The target is a disulfide bond formation regulator from Alistipes, or possibly one domain of it: MIEKVTLRLADDGTFEPTSGIPCQQTNPKALLLYAAAKCAALTAQHIIARSRVTPRSLQVSVSGELSTDTVRSESLFTSFHFFYEAACDTDADQAAAIRAFRLTHEKHCSMVTMLGRIAPVTYEMTVYGYDEPKC

The starting design is a 72-residue minibinder: GVRVEVDRDGVAVTFYIYEAEGRRTITVVGDRRRSLREFLRVLAEALRRHGVDVEEVLRMVLRRVREVDAAQ

Predicted structure:
């Protein structure tokens, strides 16, 4: 089965889980993914801000495939996938967001590194642009 | 257009979906030394989600990986 946590950038500048489930009611496998998503989101946001870019929206999800068909005490993660979604105005801002997500995985987020010692890590990013193509 | 990037440690595929109000840029990245199989699986899922020819892109990636491996 796949466990997943999604954090969305809120209007107040913090990252909030889309599920609304409190930590006390969240299983430990999902809490591990929550910690990873938060680390990646804060790291990426910091890099984007240093590039003087303000995306219109930013969302980070972390999925983990489990070795079992349900969440159990013996379940192990067999893979991790990070999914970044951002909306940006210009091609330059889009490139800056993409670079920030790559740097998060290459250099700056130790949680990504630690998860990579457990199982393979992949990531995907979707960046929306509003520079309309001209016909 | 599909762009495939392969270097010693990494593999990435970038593609674009054009819409009336703009475009989406989708990039999938993996560590080809540790996770090529997982990368290909995740890439296939992303391509399918966006209606892009999965087999064609996977062949492009595998050909590119073989070219980089042969250049060593």
């Amino acid at each position: 089965m796949i466990e997943k946590v999604t954090l969305r950038l809120a209007d107040d500048g913090t990252f909030e889980p889309t599920s609304g489930i409190p930590c006390q009611q969240t299983n430990p496998k999902a809490l591990l993914l929550y910690a990873a998503a938060k680390c990646a989101a804060l790291t990426a946001q910091h890099i984007i801000a240093r590039s003087r870019v303000t995306p219109r929206s930013l969302q980070v999800s972390v999925s983990g495939e489990l070795s079992t068909d349900t969440v159990r005490s013996e379940s192990l993660f067999t893979s991790f996938h990070f999914f970044y979604e951002a909306a940006c105005d210009t091609d330059a801002d889009q490139a800056a967001a993409i670079r920030a997500f790559r740097l998060t995985h290459e250099k700056h987020c130790s949680m990504v590194t630690m998860l990579g010692r457990i199982a393979p890590v992949t990531y995907e990013m979707t960046v929306y642009g509003y520079d309309e193509p001209k016909c | 257009g599909v762009r495939v990037e392969v270097d010693r440690d990494g593999v990435a595929v970038t593609f674009y979906i054009y819409e009336a109000e703009g475009r989406r840029t989708i990039t999938v990245v993996g560590d080809r030394r540790r996770s090529l199989r997982e990368f290909l699986r995740v890439l296939a899922e992303a391509l399918r989600r966006h209606g892009v020819d999965v087999e064609e892109v996977l062949r492009m990636v595998l050909r590119r990986v073989r070219e980089v491996d042969a250049a060593q």

The site centers on a target strand. The binder's third strand runs alongside it, with Thr25, Thr27 and Val29 making backbone hydrogen bonds to target Val127, Met125 and Tyr123. The binder's first helix lies against the target's sheet, and the loop before it meets target Pro120. Salt bridges join binder Glu5, Arg23, Arg41 and Arg49 to target Arg102, Asp91, Glu65 and Glu124, respectively.

All structures and binding effects here are computed, and none was measured in an experiment. Each candidate adds one binder mutation to the baseline, the best design so far.

What does Thr25→Ala do in the pairing strand? Computed binding goes down. Alanine keeps the backbone hydrogen bond to target Val127 but loses threonine's packing against target Ile98. The side chain seems to contribute something that backbone pairing alone cannot supply.

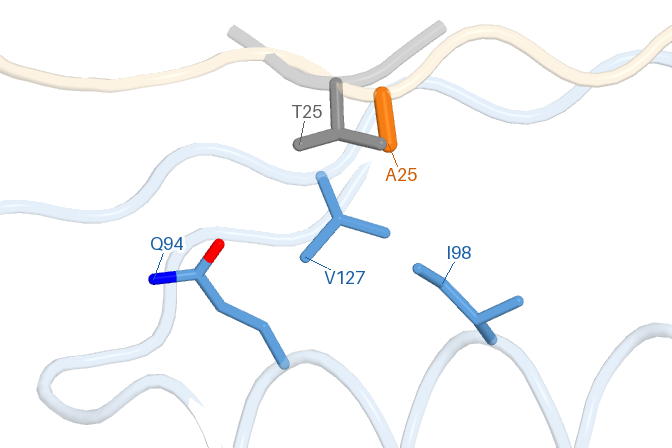
Thr25→Ala, with the old side chain in gray, the new one in orange, and target Gln94, Ile98 and Val127 in blue. Throughout, dashed lines are the polar contacts of just the one model drawn; a bond that most other predictions lack is treated as absent in the text.

How does Ile17→His fare in the second strand? This candidate is expected to be a weaker binder. Neither residue makes lasting contact with the target, so the interface offers no explanation. Isoleucine suits strands well, and a more polar histidine may support the binder's own fold less effectively.

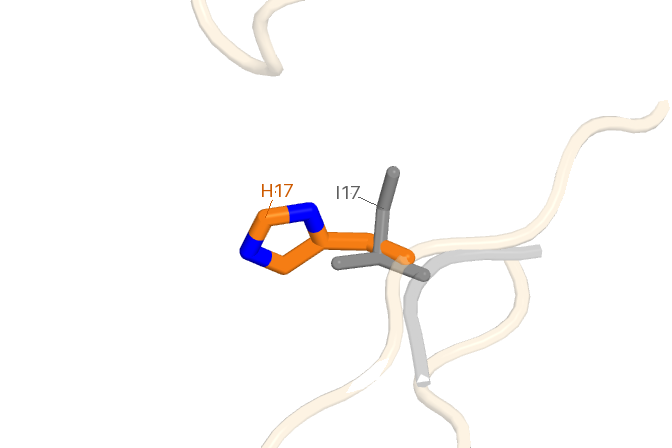
Ile17→His, with the old binder laid onto the new pose and no target residue near enough to draw.

What happens with Ser35→Arg, in the loop before the first helix? Computed binding goes down sharply. Serine nestles against target Pro120, whereas the arginine candidate cannot be placed reliably on the target. A long, charged side chain may be a poor fit for this corner.

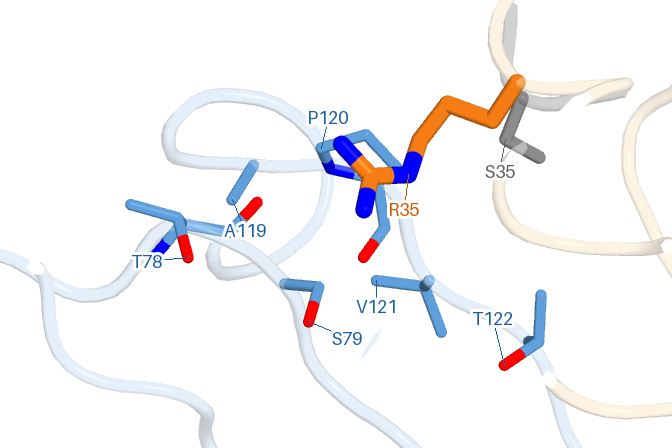
Ser35→Arg laid onto the baseline pose, near target residues including Ser79, Pro120 and Thr122.

Does Arg34→Lys, one position back, make a difference? Computed binding is about level, and the baseline stays. Arginine only grazes target Gly116 and Pro120, and lysine grazes just Gly116. Elsewhere, the salt bridge from binder Arg41 to target Glu65 disappears at no evident cost.

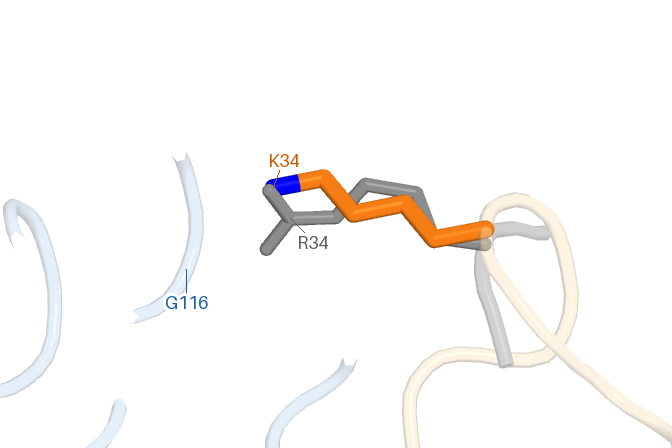
Arg34→Lys beside target Gly116.

What comes of Val28→Ile in the pairing strand? The candidate is expected to bind about as well as the baseline, so valine stays. Both branched side chains rest against target Glu124. Binder Arg34 gains a hydrogen bond to the backbone of target Gly116, while binder Val42 loses its packing against target His81.

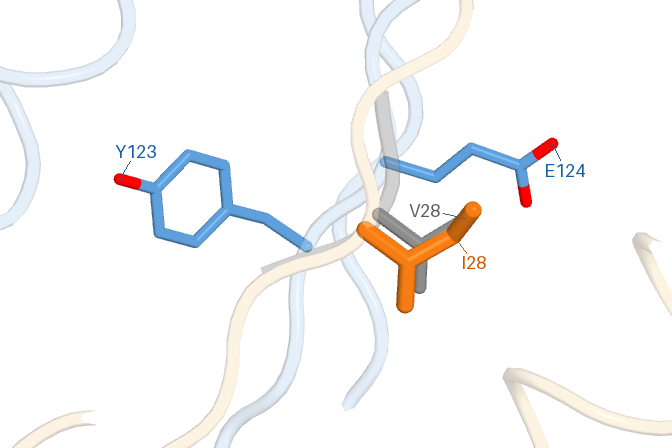
Val28→Ile with target Tyr123 and Glu124.

And Val29→Met, next along the strand? It is expected to be a weaker binder. Methionine preserves both the backbone hydrogen bond and the packing with target Tyr123, and it also reaches target Arg102. Those contacts don't explain the decline, though a flexible methionine may brace the strand less well than valine, which branches close to the backbone.

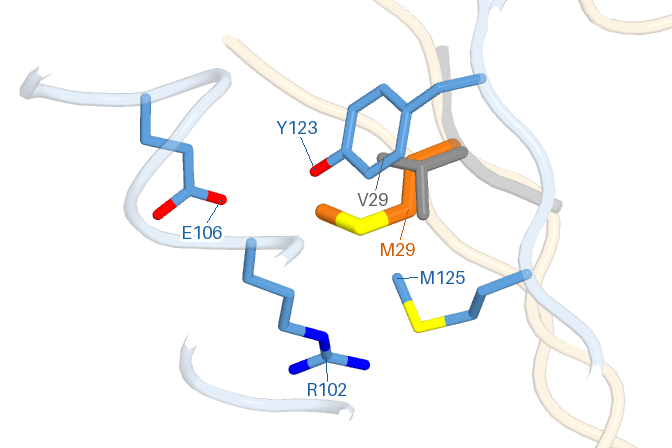
Val29→Met among target Arg102, Glu106, Tyr123 and Met125.

How does the loop respond to Ser35→Ala? The result is expected to be a much weaker binder. Serine's fit against target Pro120 gives way to a complex whose arrangement is uncertain. Since small alanine and large arginine both do badly, bulk cannot be the whole story. Serine's hydroxyl may help shape the loop.

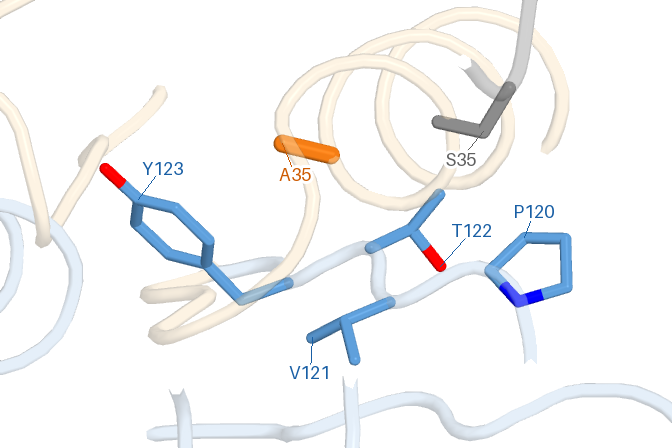
Ser35→Ala laid onto the baseline pose, with target Pro120, Val121, Thr122 and Tyr123.

What if the pairing strand takes a polar residue, with Val28→Asn? Computed binding goes far down. Valine packs against target Glu124, but with asparagine no dependable binding arrangement emerges. Given that isoleucine is tolerated, the position probably needs a hydrophobic side chain comfortable in a strand.

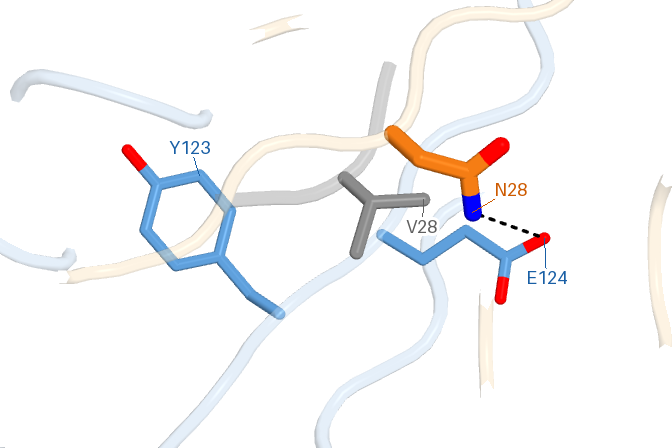
Val28→Asn with target Tyr123 and Glu124.

What does Glu21→Ile do in the loop between the second and third strands? Computed binding hardly moves, and the starting design remains the baseline. Glutamate brushes target Gly129 and Tyr130, while isoleucine brushes only Tyr130. Trading this negative charge for a hydrophobic group creates no substantial contact.

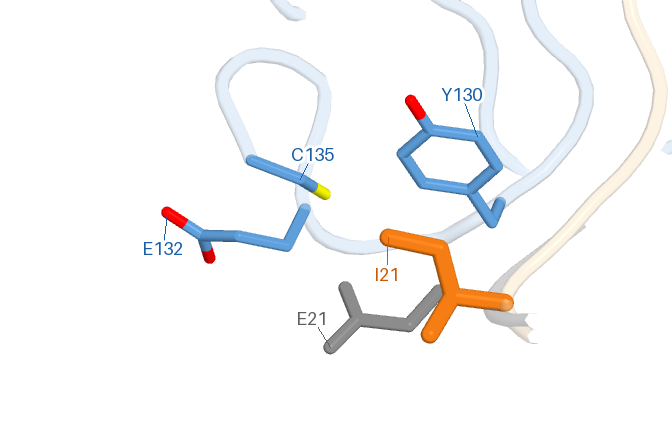
Glu21→Ile near target Tyr130, Glu132 and Cys135.

How does Glu38→His play out in the first helix? Computed binding goes up, and this candidate becomes the baseline. Glutamate packs against target Ser79 and Pro120 but sits close to the like charge of target Glu65. Histidine, usually neutral, only skims target Ser79, Pro120 and Thr122, so relief of repulsion is a plausible cause. Binder Arg34 may help too, as it now packs against target Ala119 and Pro120 and hydrogen bonds to the backbone of Gly116.

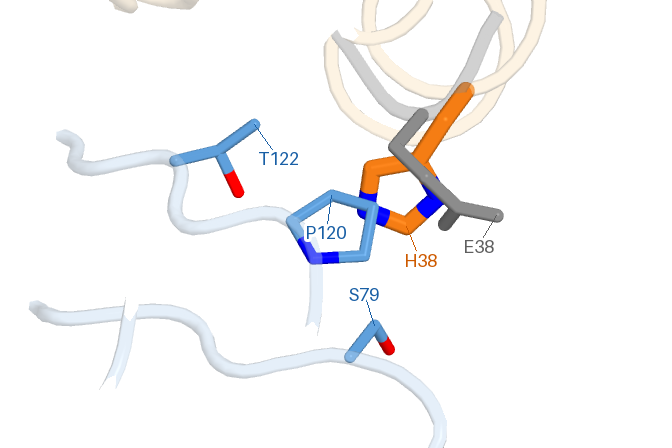
Glu38→His facing target Ser79, Pro120 and Thr122.

What is the effect of Gly30→Ala, toward the end of the pairing strand? This is expected to be a weaker binder than the new baseline. Both residues make only glancing contact with target Thr122, which leaves the cause unclear. Glycine may allow a backbone shape or a close approach that a methyl group hinders.

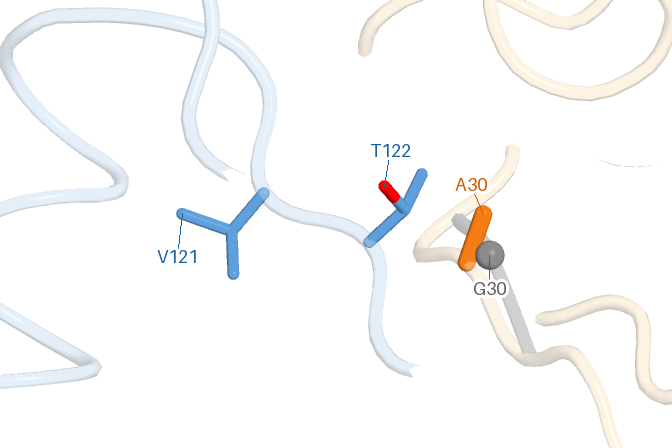
Gly30→Ala beside target Val121 and Thr122.

What about reversing a loop charge with Glu21→Lys? The candidate is expected to be a stronger binder, and Lys21 joins His38 in the baseline. Where glutamate scarcely reaches the target, lysine lies against target Tyr130 and forms a salt bridge with target Glu132. Binder Glu19 and Arg24 gain hydrogen bonds to that tyrosine, and Arg24 pairs with target Glu85, although binder Arg23 loses its backbone hydrogen bond to target Gly129. Because isoleucine made little difference earlier, the benefit probably comes from what lysine adds, beyond simply removing an acid.

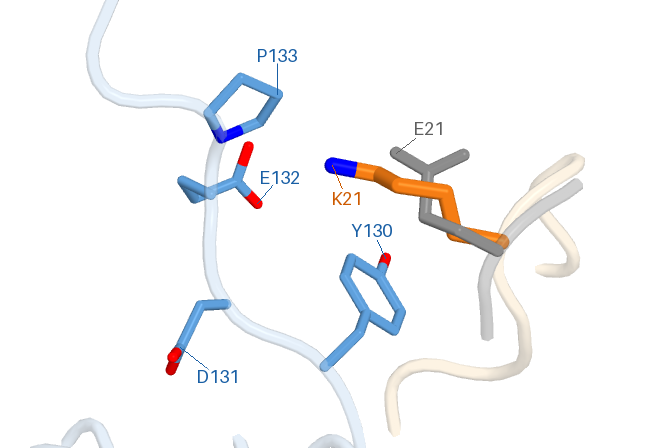
Glu21→Lys with target Tyr130, Asp131, Glu132 and Pro133.

Where does Ala12→Val, in the second strand, leave the design? Computed binding goes down. Either residue sits at the fringe of target Arg102, and binder Arg24 gains packing against target Tyr130, so the contacts don't account for the drop. The extra bulk may fit poorly within the binder.

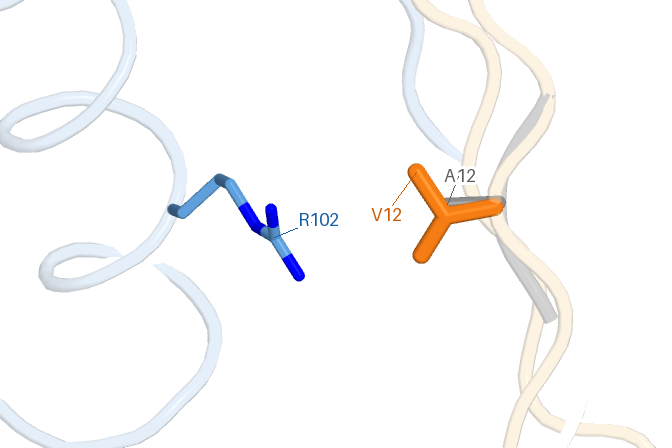
Ala12→Val near target Arg102.

How does Val28→Leu compare in the pairing strand? Computed binding is essentially unchanged, and the mutation is not kept. Leucine packs against target Glu124 as valine does, while binder Arg24 loses a salt bridge to target Glu132. Together with the isoleucine and asparagine results, this suggests that hydrophobic character matters more here than exact shape.

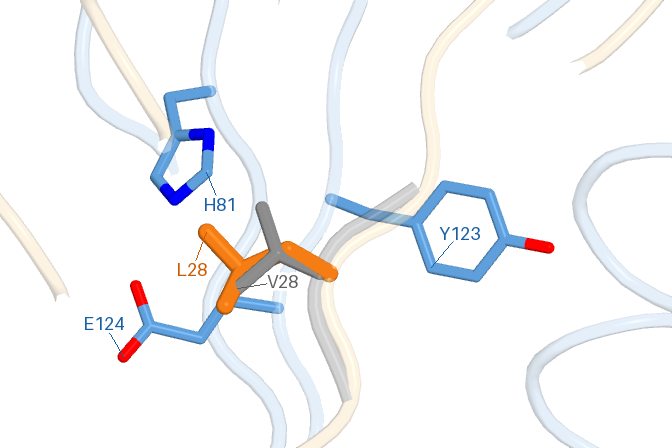
Val28→Leu with target His81, Tyr123 and Glu124.

What follows from His38→Tyr in the first helix? This candidate is expected to be a far weaker binder. Histidine's light touches on target Ser79, Pro120 and Thr122 become real packing, with a hydrogen bond to Ser79 as well. The added contacts don't explain the loss, but the larger ring may keep the rest of the binder from seating well.

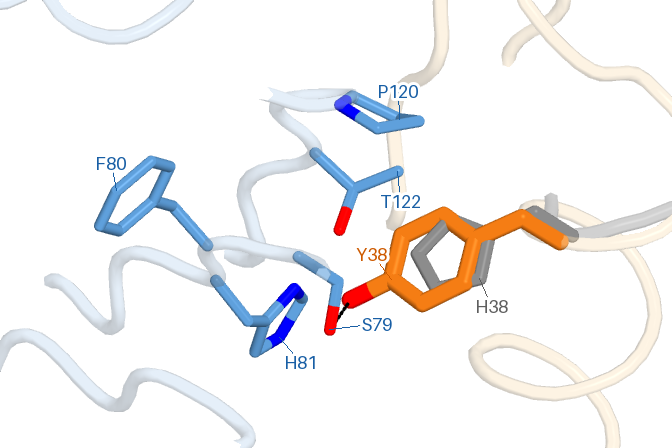
His38→Tyr among target Ser79, Phe80, His81, Pro120 and Thr122.

What does Thr25→Ala do now that the baseline carries Lys21 and His38? Once again, computed binding goes down. Here both residues make just the backbone hydrogen bond to target Val127, yet with alanine, binder Glu19 and Arg24 lose their hydrogen bonds to target Tyr130, and Lys21 loses its packing there. Threonine may steady the strand and neighboring loop, which would fit both results better than packing against target Ile98 alone.

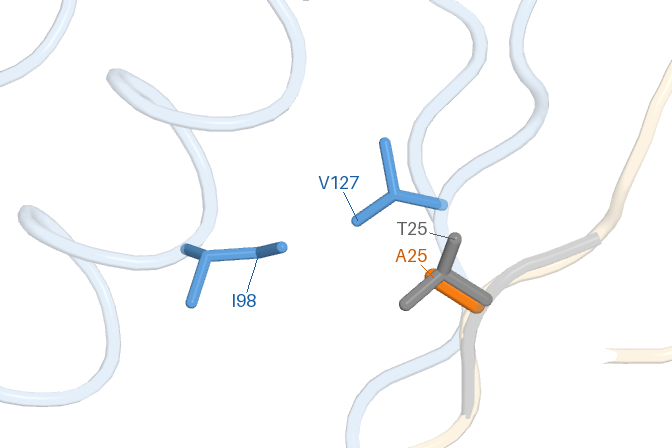
Thr25→Ala in the updated baseline, with target Ile98 and Val127.

And how does Gly30→Ala fare on this baseline? It is again expected to be a weaker binder, so glycine stays. Alanine now packs against target Thr122, which glycine only grazes, but the salt bridge from binder Arg24 to target Glu85 is lost. The methyl group may nudge the strand out of its preferred position.

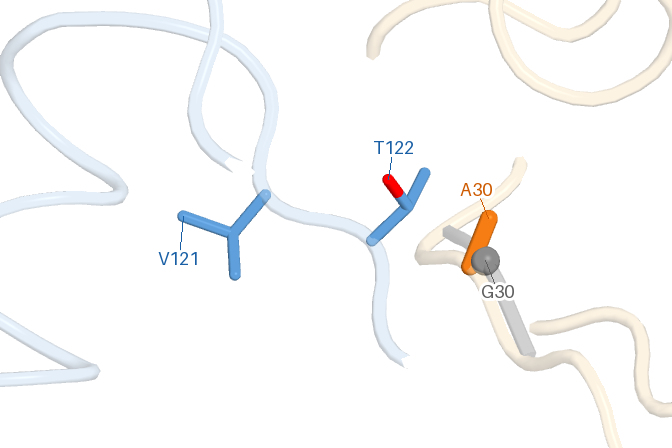
Gly30→Ala in the updated baseline, with target Val121 and Thr122.

The best design overall carries Glu21→Lys and Glu38→His. It has a confidently predicted interface and is expected to be a much stronger binder than the starting design: GVRVEVDRDGVAVTFYIYEAKGRRTITVVGDRRRSLRHFLRVLAEALRRHGVDVEEVLRMVLRRVREVDAAQ

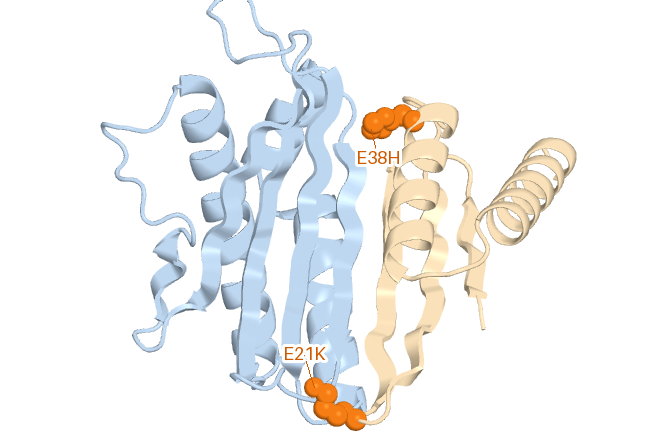
The final complex, with the target in pale blue, the binder in pale orange, and the side chains from Glu21→Lys and Glu38→His as orange spheres.

For this target, the predictions favor a binder strand paired with target Tyr123, Met125 and Val127. Binder Thr25, Thr27 and Val29 supply those backbone bonds, and at 25 and 29 the original branched side chains outperform the replacements tried. Between them, binder Ile26 packs against target Thr126, and position 28 accepts valine, isoleucine or leucine against target Glu124.

Around that strand, the predictions favor charges that complement a largely acidic surface. Binder Lys21 and Arg24 engage target Tyr130 and Glu132, with Arg24 also reaching Glu85. Binder Arg49 pairs with target Glu124, and binder Glu5 with target Arg102. At binder position 38, histidine does better than either glutamate or the larger tyrosine.

They also favor keeping binder Ser35, Gly30, Ala12 and Ile17, even though the last three have little or no contact with the target. The mutations most worth avoiding, given their large predicted losses, are arginine or alanine at 35, asparagine at 28, and tyrosine at 38.